Changes to a minibinder against a Fis-type helix-turn-helix protein

The target is a Fis-type helix-turn-helix protein from Actinomycetes.

Target sequence: MSALAEKVNVSRANVYSRVEQLMSDGVITGFSAQIDPAKAGLGICALVFLSVHPQTWASFRDRITNMTEIESCRITTGEHDAMLLIRSHEVGAIHDFIVGVLSVLPEVKSLETVLVLDEVFQRPYLLPLDLPERPQEPAQLGLTRFTRADPNRAGINN

Starting binder: GRLQLVLRWPLDDDPRTRRPRLEIRVTFPDGSVEVVDVTLERGRRDVGRLLARLRAADAPPRDRRIAAEMIRRNLATYEPRARAAQ

Backbone model:
Amino acid sequence: MSALAEKVNVSRANVYSRVEQLMSDGVITGFSAQIDPAKAGLGICALVFLSVHPQTWASFRDRITNMTEIESCRITTGEHDAMLLIRSHEVGAIHDFIVGVLSVLPEVKSLETVLVLDEVFQRPYLLPLDLPERPQEPAQLGLTRFTRADPNRAGINN
Amino acid sequence: GRLQLVLRWPLDDDPRTRRPRLEIRVTFPDGSVEVVDVTLERGRRDVGRLLARLRAADAPPRDRRIAAEMIRRNLATYEPRARAAQ
């Protein structure tokens, strides 16, 4: 913290206070090293898109929450209900998990495995101050003629 | 284009009668798509033809090897499950 405060020309107390606030707000959830999964021996990667039977999502989520083979799970719109990211050191291990464990769960209605051939880049999350500026229209807080509109034309939309 | 592999399990809508189903879909670098709906009767022949085409595809050797191994393992898992469901 003190070395960082000197580089950005701010007081050490101010930097400490801002990090503490981000942690208190849950924006910073922890600290970890960045690793290259392939160099760490996790060179096989797959996306699994799956759908669950109606009203089984909570049961499915509880079942998979502790499966460390699953790096991330996202609920999506579209043709499927969720997307899982899975990494392994070998094809046999990733196959055994996807087909031997996931595909036979009673909650799973359908499952598609998509092989990830190359990870072109993965970017750290940006804070809002780090986002590119894009043109946008100013917010309009006009006193709206629509909210004060006379309802004498009731039934126009009915 | 780009080599792609999609493996679909299961396809049955009824969870109580889940018959094993396996669909293998390969998109080849020339953009063509081959789909194999695996059966006990034709699975070895259809997958064998697919693997031969994959071996000849204009894609990195590592990608072809991983895709081929995934396909072989999925067929090997399918066959005993499908026999048990007969």
């Amino acid at each position: 913290m003190s070395a960082l405060a000197e580089k950005v020309n701010v007081s050490r107390a101010n930097v400490y206070s801002r990090v503490e606030q981000l942690m208190s707000d849950g924006v910073i959830t922890g600290f970890s090293a960045q690793i290259d999964p392939a160099k760490a021996g996790l060179g096989i990667c797959a996306l699994v898109f799956l759908s669950v039977h109606p009203q089984t999502w909570a049961s499915f989520r509880d079942r998979i929450t502790n499966m460390t083979e699953i790096e991330s799970c996202r609920i999506t719109t579209g043709e499927h209900d969720a997307m899982l990211l899975i990494r392994s050191h070998e094809v046999g291990a990733i196959h055994d998990f996807i087909v031997g464990v996931l595909s036979v769960l009673p909650e799973v209605k359908s499952l598609e495995t998509v092989l990830v051939l190359d990870e072109v880049f993965q970017r750290p999350y940006l804070l809002p101050l780090d986002l590119p500026e894009r043109p946008q229209e100013p917010a309009q807080l006009g006193l709206t003629r629509f909210t004060r509109a006379d309802p004498n034309r009731a039934g126009i939309n009915n | 284009g780009r080599l792609q592999l999609v493996l679909r399990w299961p396809l049955d809508d009824d969870p109580r009668t889940r018959r094993p189903r396996l669909e293998i879909r390969v998109t080849f670098p020339d953009g063509s798509v081959e789909v194999v709906d695996v059966t006990l009767e034709r699975g070895r022949r259809d997958v064998g033809r697919l693997l031969a085409r994959l071996r000849a595809a204009d894609a990195p050797p590592r990608d072809r090897r991983i895709a081929a191994e995934m396909i072989r393992r999925n067929l090997a898992t399918y066959e005993p499950r499908a026999r048990a469901a007969q």

All structures and binding changes here are computed predictions of how each mutant meets the target, and none is measured.

1. My read on Arg8 to Gln, in the binder's first strand, is a probable loss in predicted affinity against the parent, which is the starting design. Arg8 lies against the target's Glu112 and forms a salt bridge with it, while glutamine only grazes target Leu111 and Glu112. The shorter, uncharged side chain apparently cannot hold on to this acidic residue. Arg8 stays.

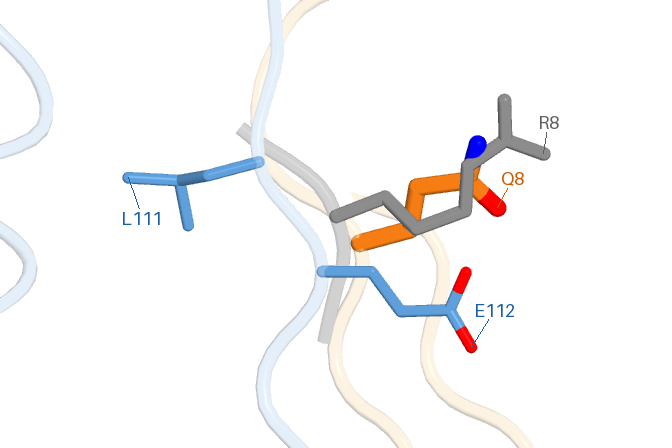
Arg8 to Gln, with the old side chain in gray, the new one in orange, and target Leu111 and Glu112 in blue. Each close-up shows one of several predicted models, with close polar atoms joined by dashes; the text follows the consensus of the predictions, so the two can differ.

2. Against the target, the mutant with Arg18 to Thr and Glu69 to His is predicted to perform far worse than the parent. It has no reliably modelled position on the target. In the parent, loop residue Arg18 makes no lasting contact, and Glu69, in the binder's second helix, rests against target Val91. A rigid ring may fit there less well than glutamate's flexible stem, but either change could be responsible. Both are dropped.

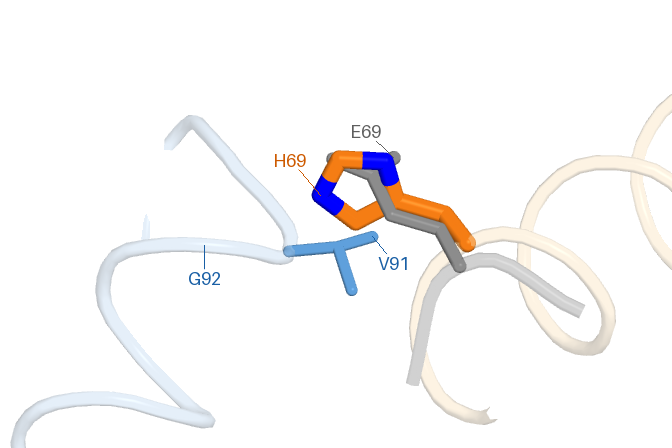
Glu69 to His, with target Val91 and Gly92.

3. If the binder is given Met70 to Phe and Thr77 to Leu, it is expected to bind the target far worse. The prediction finds no convincing complex. Both positions are on the second helix, where Met70 sits against target Val91, and Thr77 hydrogen-bonds to target His95 and touches target Val99. Leucine has no hydroxyl for that bond, and phenylalanine may be too bulky, though the pair does not separate these explanations. The parent stands.

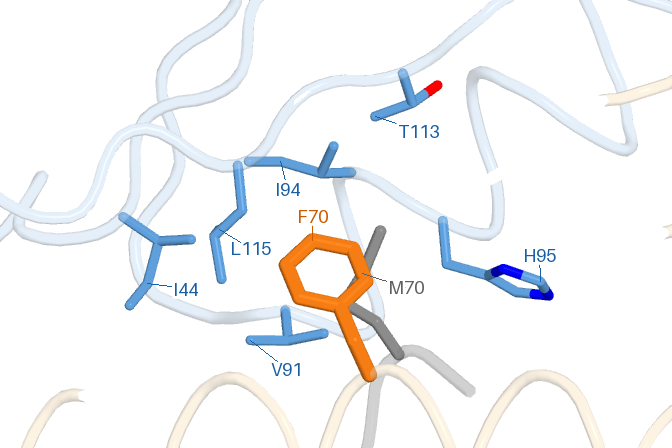
Met70 to Phe, with target Ile44, Val91, Ile94, His95, Thr113 and Leu115.

4. Against the target, Leu7 to Glu with Trp9 to Val makes for a far worse binder in the prediction. No dependable binding arrangement emerges. In the parent, binder Leu7 and Trp9 form backbone hydrogen bonds with target Thr113 and Leu111, respectively, pairing one strand with another. Trp9 also covers target Val99. Losing the large ring or putting a charge in place of leucine could each unsettle this pairing. Neither change is kept.

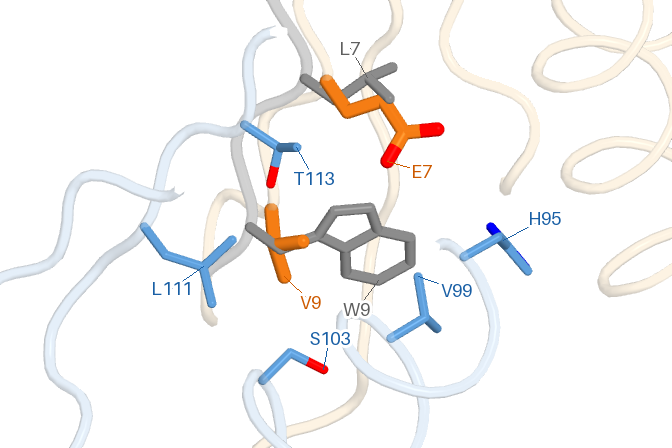
Trp9 to Val and Leu7 to Glu, with target His95, Val99, Ser103, Leu111 and Thr113.

5. The predicted verdict on Thr77 to Ser is essentially unchanged binding. Serine keeps the hydrogen bond to target His95 but, lacking threonine's methyl group, loses the contact with target Val99. Farther along the helix, binder Arg81 gains a hydrogen bond to target Ser103. The methyl group appears dispensable, at least with the hydroxyl in place. The parent keeps Thr77.

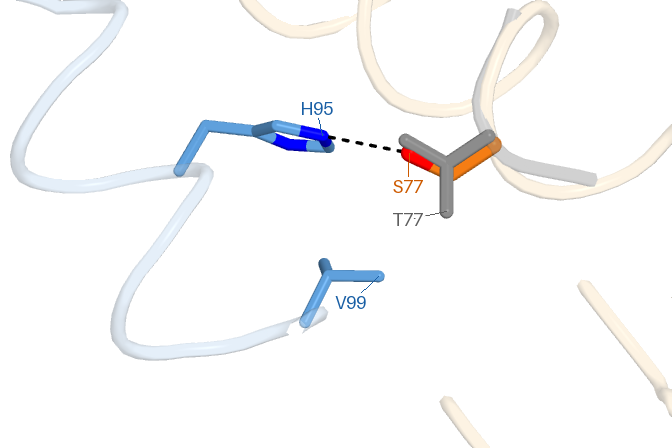
Thr77 to Ser, with target His95 and Val99.

6. My read on Met70 to Leu is probably no real difference in predicted affinity. Leucine retains the contact with target Val91 and also reaches target Leu115, so either medium-sized nonpolar side chain seems to suit this patch. Elsewhere, binder Leu11 gains a backbone hydrogen bond with target Lys109 and binder Arg81 bonds to target Ser103, while binder Pro10 eases away from target Lys109 and Ser110. Met70 stays.

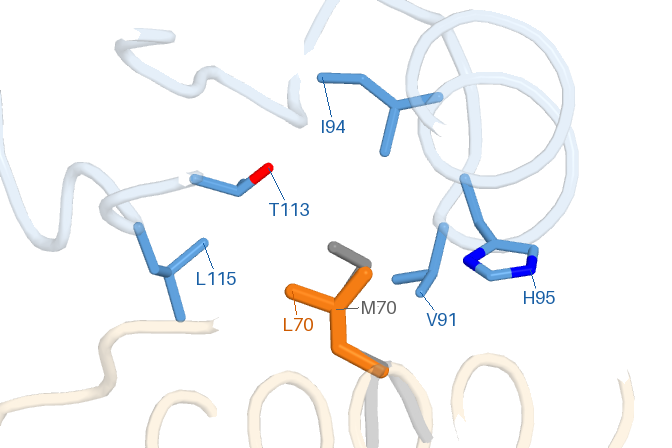
Met70 to Leu, with target Val91, Ile94, His95, Thr113 and Leu115.

7. Against the target, the mutant with Leu5 to Glu and Arg81 to His is predicted to perform far worse than the parent. It cannot be placed on the target with confidence. Leu5, in the first strand, lightly brushes target Thr113, Val114 and Leu115, a mostly nonpolar stretch likely to disfavor a charge. Arg81 hydrogen-bonds to the backbone of target Val99, which a shorter histidine might not reach. Their separate effects are unknown, and both are dropped.

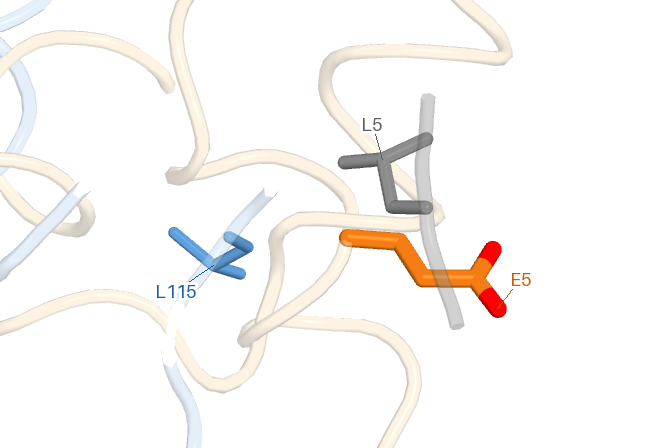
Leu5 to Glu near target Leu115, with the mutant laid onto the parent's pose.

8. If the binder is given Asp13 to Gly, it will likely bind the target worse, according to the prediction. Asp13 sits in a loop and only skims target Lys109, and glycine makes no persistent contact. Binder Leu11 comes to rest against target Ser103, while binder Pro10 loses its contacts with target Lys109 and Ser110. These small shifts do not clearly explain the result, though glycine may leave the loop too flexible. Asp13 stays.

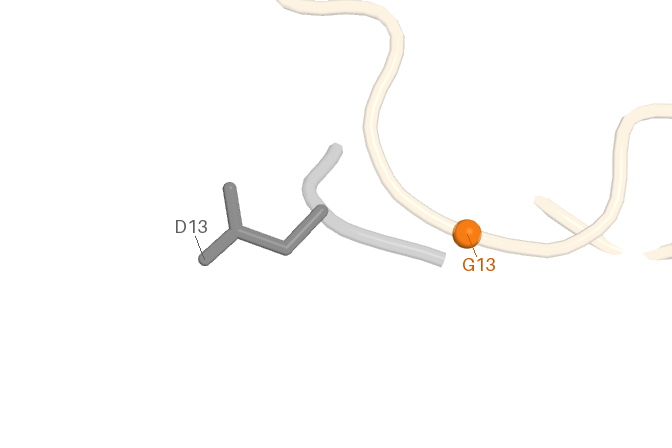
Asp13 to Gly, with the parent laid onto the mutant's pose and no target residue close enough to draw.

9. Against the target, Pro15 to Met makes for an essentially unchanged binder in the prediction. Pro15, in the same loop, leans on target His53, and methionine gives up that contact. Binder Leu11 again picks up the backbone hydrogen bond with target Lys109 as binder Pro10 withdraws from target Lys109 and Ser110. The proline's contact seems either minor or easily offset. The parent stands.

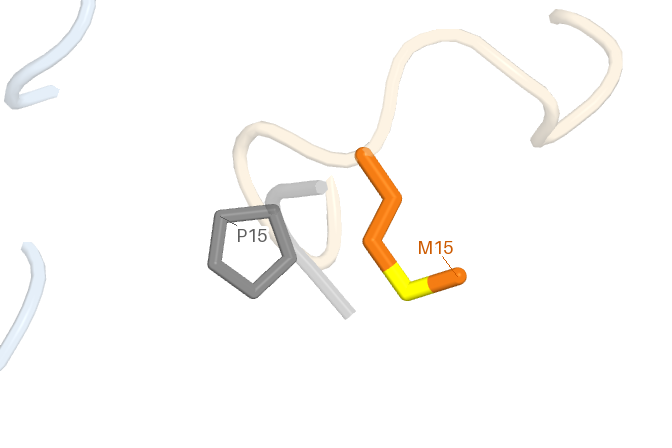
Pro15 to Met, with the parent laid onto the mutant's pose and no target residue within drawing range.

10. The predicted verdict on Leu11 to Phe with Pro60 to Arg is improved binding. Neither old residue has a stable contact with the target. Phe11, in the first strand, lies against target Ser103 and Lys109 and forms a backbone hydrogen bond with the latter. Arg60, in a loop, hydrogen-bonds to the backbone of target Leu117 and makes a salt bridge with target Asp118. Binder Arg18 gains a bond to the backbone of target Val108 and binder Arg81 one to target Ser103, while binder Pro10 loosens from target Lys109 and Ser110. The Lys109 backbone bond also appears without benefit in mutants 6 and 9, so the aromatic ring and the new charge pair are likelier causes, although neither is tested alone. This mutant becomes the parent.

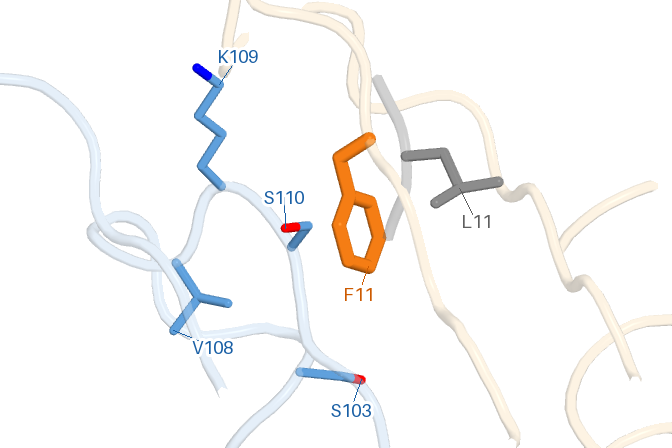
Leu11 to Phe, with target Ser103, Val108, Lys109 and Ser110.

11. My read on Thr77 to Ser, now in the new parent, is probably no real difference in predicted affinity. As before, the hydrogen bond to target His95 survives and the contact with target Val99 goes. This time no other contact is gained, which strengthens the inference that the methyl group contributes little. Thr77 stays.

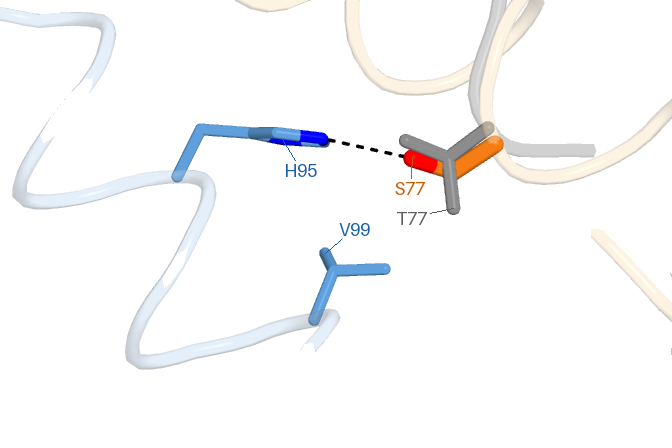
Thr77 to Ser, with target His95 and Val99.

12. Against the target, the mutant with Phe11 to Arg and Ile66 to Pro is predicted to perform far worse than the parent. The modelled complex is too uncertain to interpret. Ile66 normally fits against target Ile44, Val91 and Leu115, and proline would probably both shrink that nonpolar contact and distort the second helix. Arg11 would replace the ring lying against target Ser103 and Lys109 with a positive charge close to the lysine. Either could do the damage, and both are dropped.

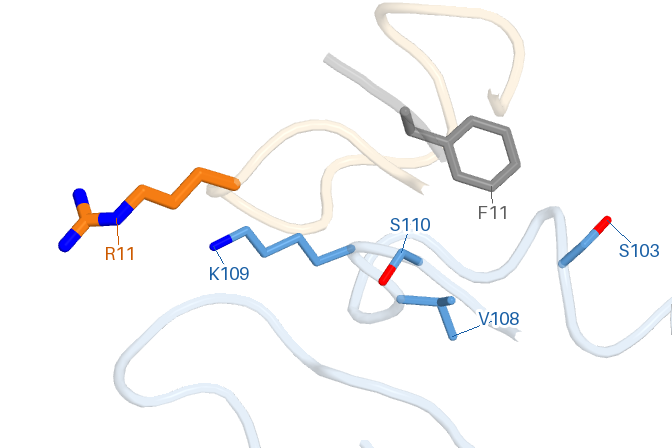
Phe11 to Arg near target Ser103, Val108, Lys109 and Ser110, with the mutant laid onto the parent's pose.

13. If the binder is given Asn74 to Gln, it is expected to bind the target worse. Both amides, on the second helix, touch target His95 and hydrogen-bond to it. Binder Met70 gains contact with that histidine and binder Arg62 bonds to the backbone of target Leu117, while binder Arg81 loses its bond to target Ser103. The contacts give no clear cause, but the extra methylene may nudge the helix out of its preferred seat. Asn74 stays.

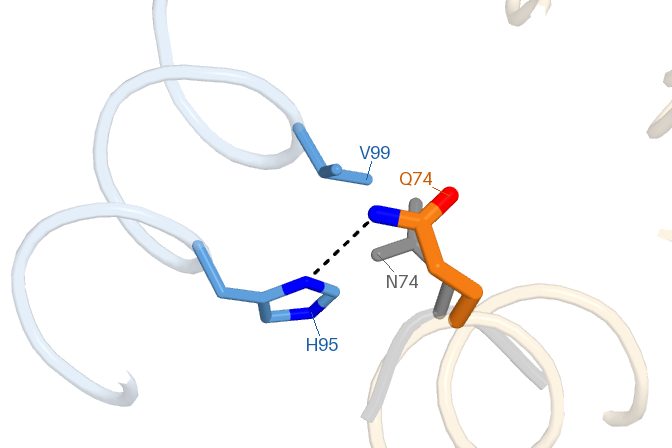
Asn74 to Gln, with target His95 and Val99.

14. Against the target, Pro10 to Glu makes for a better binder in the prediction. Both residues have only glancing contact with target Lys109 and Ser110, and no salt bridge appears. The additions lie elsewhere: binder Val6 meets target Val114, and binder Arg18 hydrogen-bonds to the backbone of target Leu105. Proline restricts the backbone and lacks an amide hydrogen, so replacing it may let the first strand settle more closely along the target. Long-range attraction to the lysine could also help. This mutant becomes the parent.

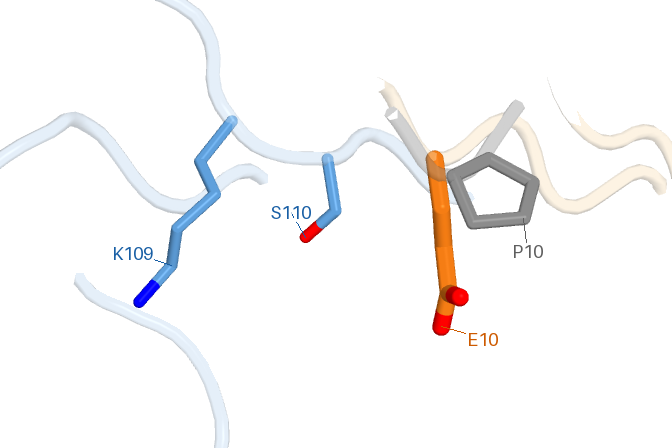
Pro10 to Glu, with target Lys109 and Ser110.

15. The predicted verdict on Arg2 to Trp with Arg8 to His is essentially unchanged binding. In the loop at the binder's amino terminus, Trp2 keeps arginine's contact with target Leu117 and extends it to target Asp118. His8 exchanges the salt bridge with target Glu112 for a hydrogen bond. Unlike glutamine in mutant 1, histidine still engages the glutamate, which may be enough, or the tryptophan may be making up a loss. Neither change is carried forward.

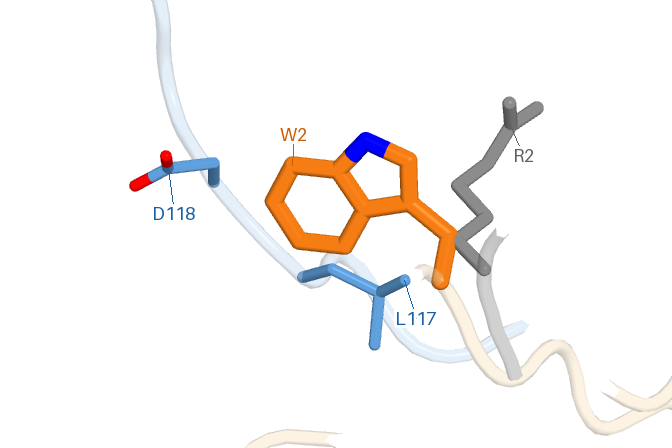
Arg2 to Trp, with target Leu117 and Asp118.

16. My read on Leu75 to Phe is probably no real difference in predicted affinity. Position 75 is on the second helix, but neither side chain stays in contact with the target, which likely explains the tolerance. Binder Leu5 loses its contact with target Leu115 at no evident cost. Leu75 stays.

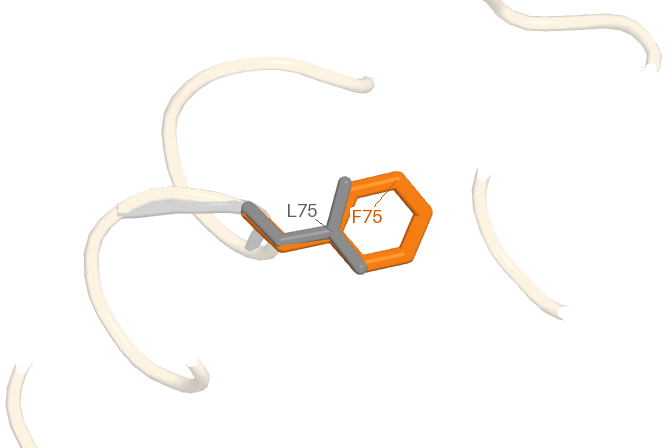
Leu75 to Phe, with no target residue near enough to draw.

17. Against the target, the Asp13 to Thr mutant is predicted to perform on par with the parent. Both side chains only brush target His53. The negative charge therefore seems unnecessary, and the loss with glycine in mutant 8 may reflect loop flexibility, although that mutant has a different parent. Asp13 stays.

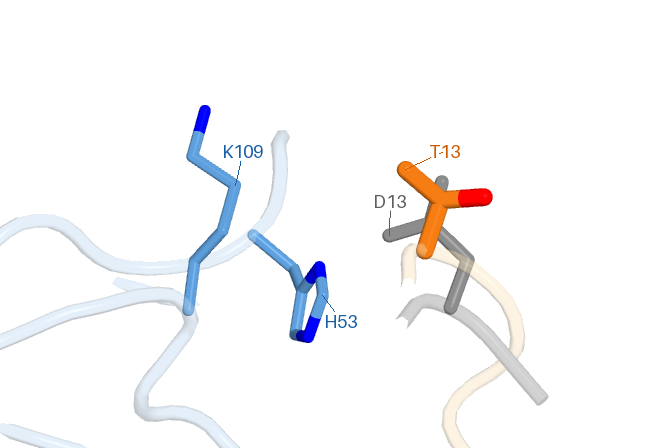
Asp13 to Thr, with target His53 and Lys109.

18. If the binder is given Trp9 to Ser, it is expected to bind the target far worse. Trp9 covers target Val99 and Leu111 and forms a backbone hydrogen bond with the latter, whereas serine merely grazes that leucine. Binder Phe11 takes up contact with target Val99 but loses its backbone bond with target Lys109, and binder Arg2 leaves target Leu117. New contacts from binder Asp13 and a switch of partners by binder Arg18 do not compensate. The large ring appears to anchor the strand pairing, a reading that also fits mutant 4. Trp9 stays.

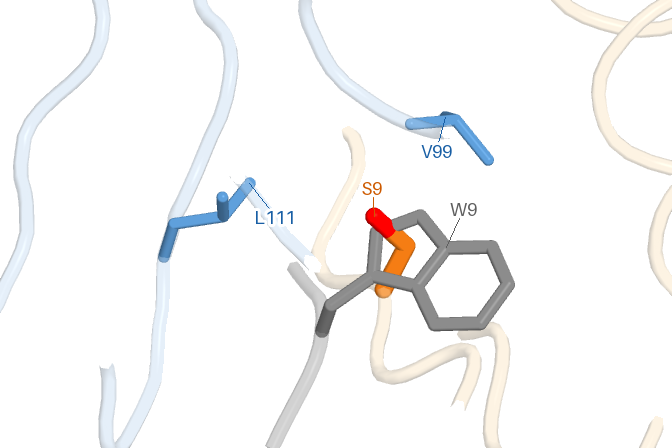
Trp9 to Ser, with target Val99 and Leu111.

The best design overall is mutant 14, which carries Pro10 to Glu, Leu11 to Phe and Pro60 to Arg. It is predicted to bind far better than the starting design, with a confidently modelled interface.

Final binder: GRLQLVLRWEFDDDPRTRRPRLEIRVTFPDGSVEVVDVTLERGRRDVGRLLARLRAADARPRDRRIAAEMIRRNLATYEPRARAAQ

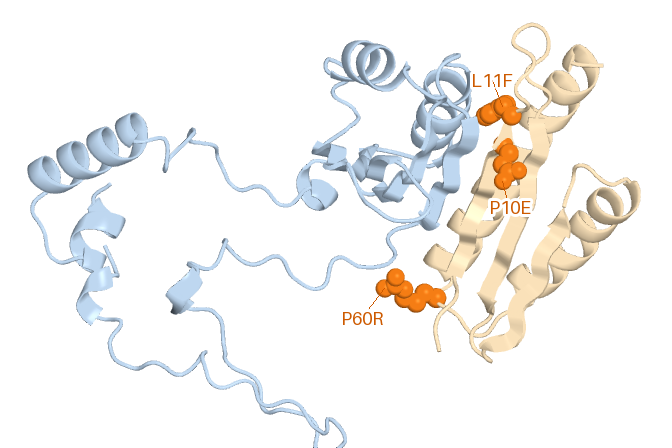
The final complex, with the target in pale blue, the binder in pale orange and the side chains that differ from the start as orange spheres.

The predictions favor a binder that pairs a strand with target residues 109 to 113, through the backbone at binder positions 7, 9 and 11. The clearest side-chain preference is for a large nonpolar group at position 9, with tryptophan covering target Val99 and Leu111. Position 8 favors a partner for target Glu112, such as arginine or possibly histidine, and position 10 favors glutamate over proline. Phe11 beside target Ser103 and Arg60 beside target Asp118 are favored as a pair.

On the binder's second helix, the best design sets nonpolar Ile66 and Met70 against target Val91 and Leu115, and leucine serves equally at 70. Target His95 appears to suit short hydrogen-bonding side chains, namely asparagine at 74 and threonine or serine at 77. Binder Arg18 and Arg81 supply hydrogen bonds to the target's backbone, though neither is tested alone. Positions 15 and 75 tolerate the changes tried.

The predictions argue against a small residue at 9, glutamine at 8 or 74, and glycine at 13. Negative charges at 5 or 7, arginine at 11, threonine at 18, proline at 66, histidine at 69 or 81, phenylalanine at 70 and leucine at 77 also call for caution, but each appears only in an unfavorable pair, so its own effect remains uncertain.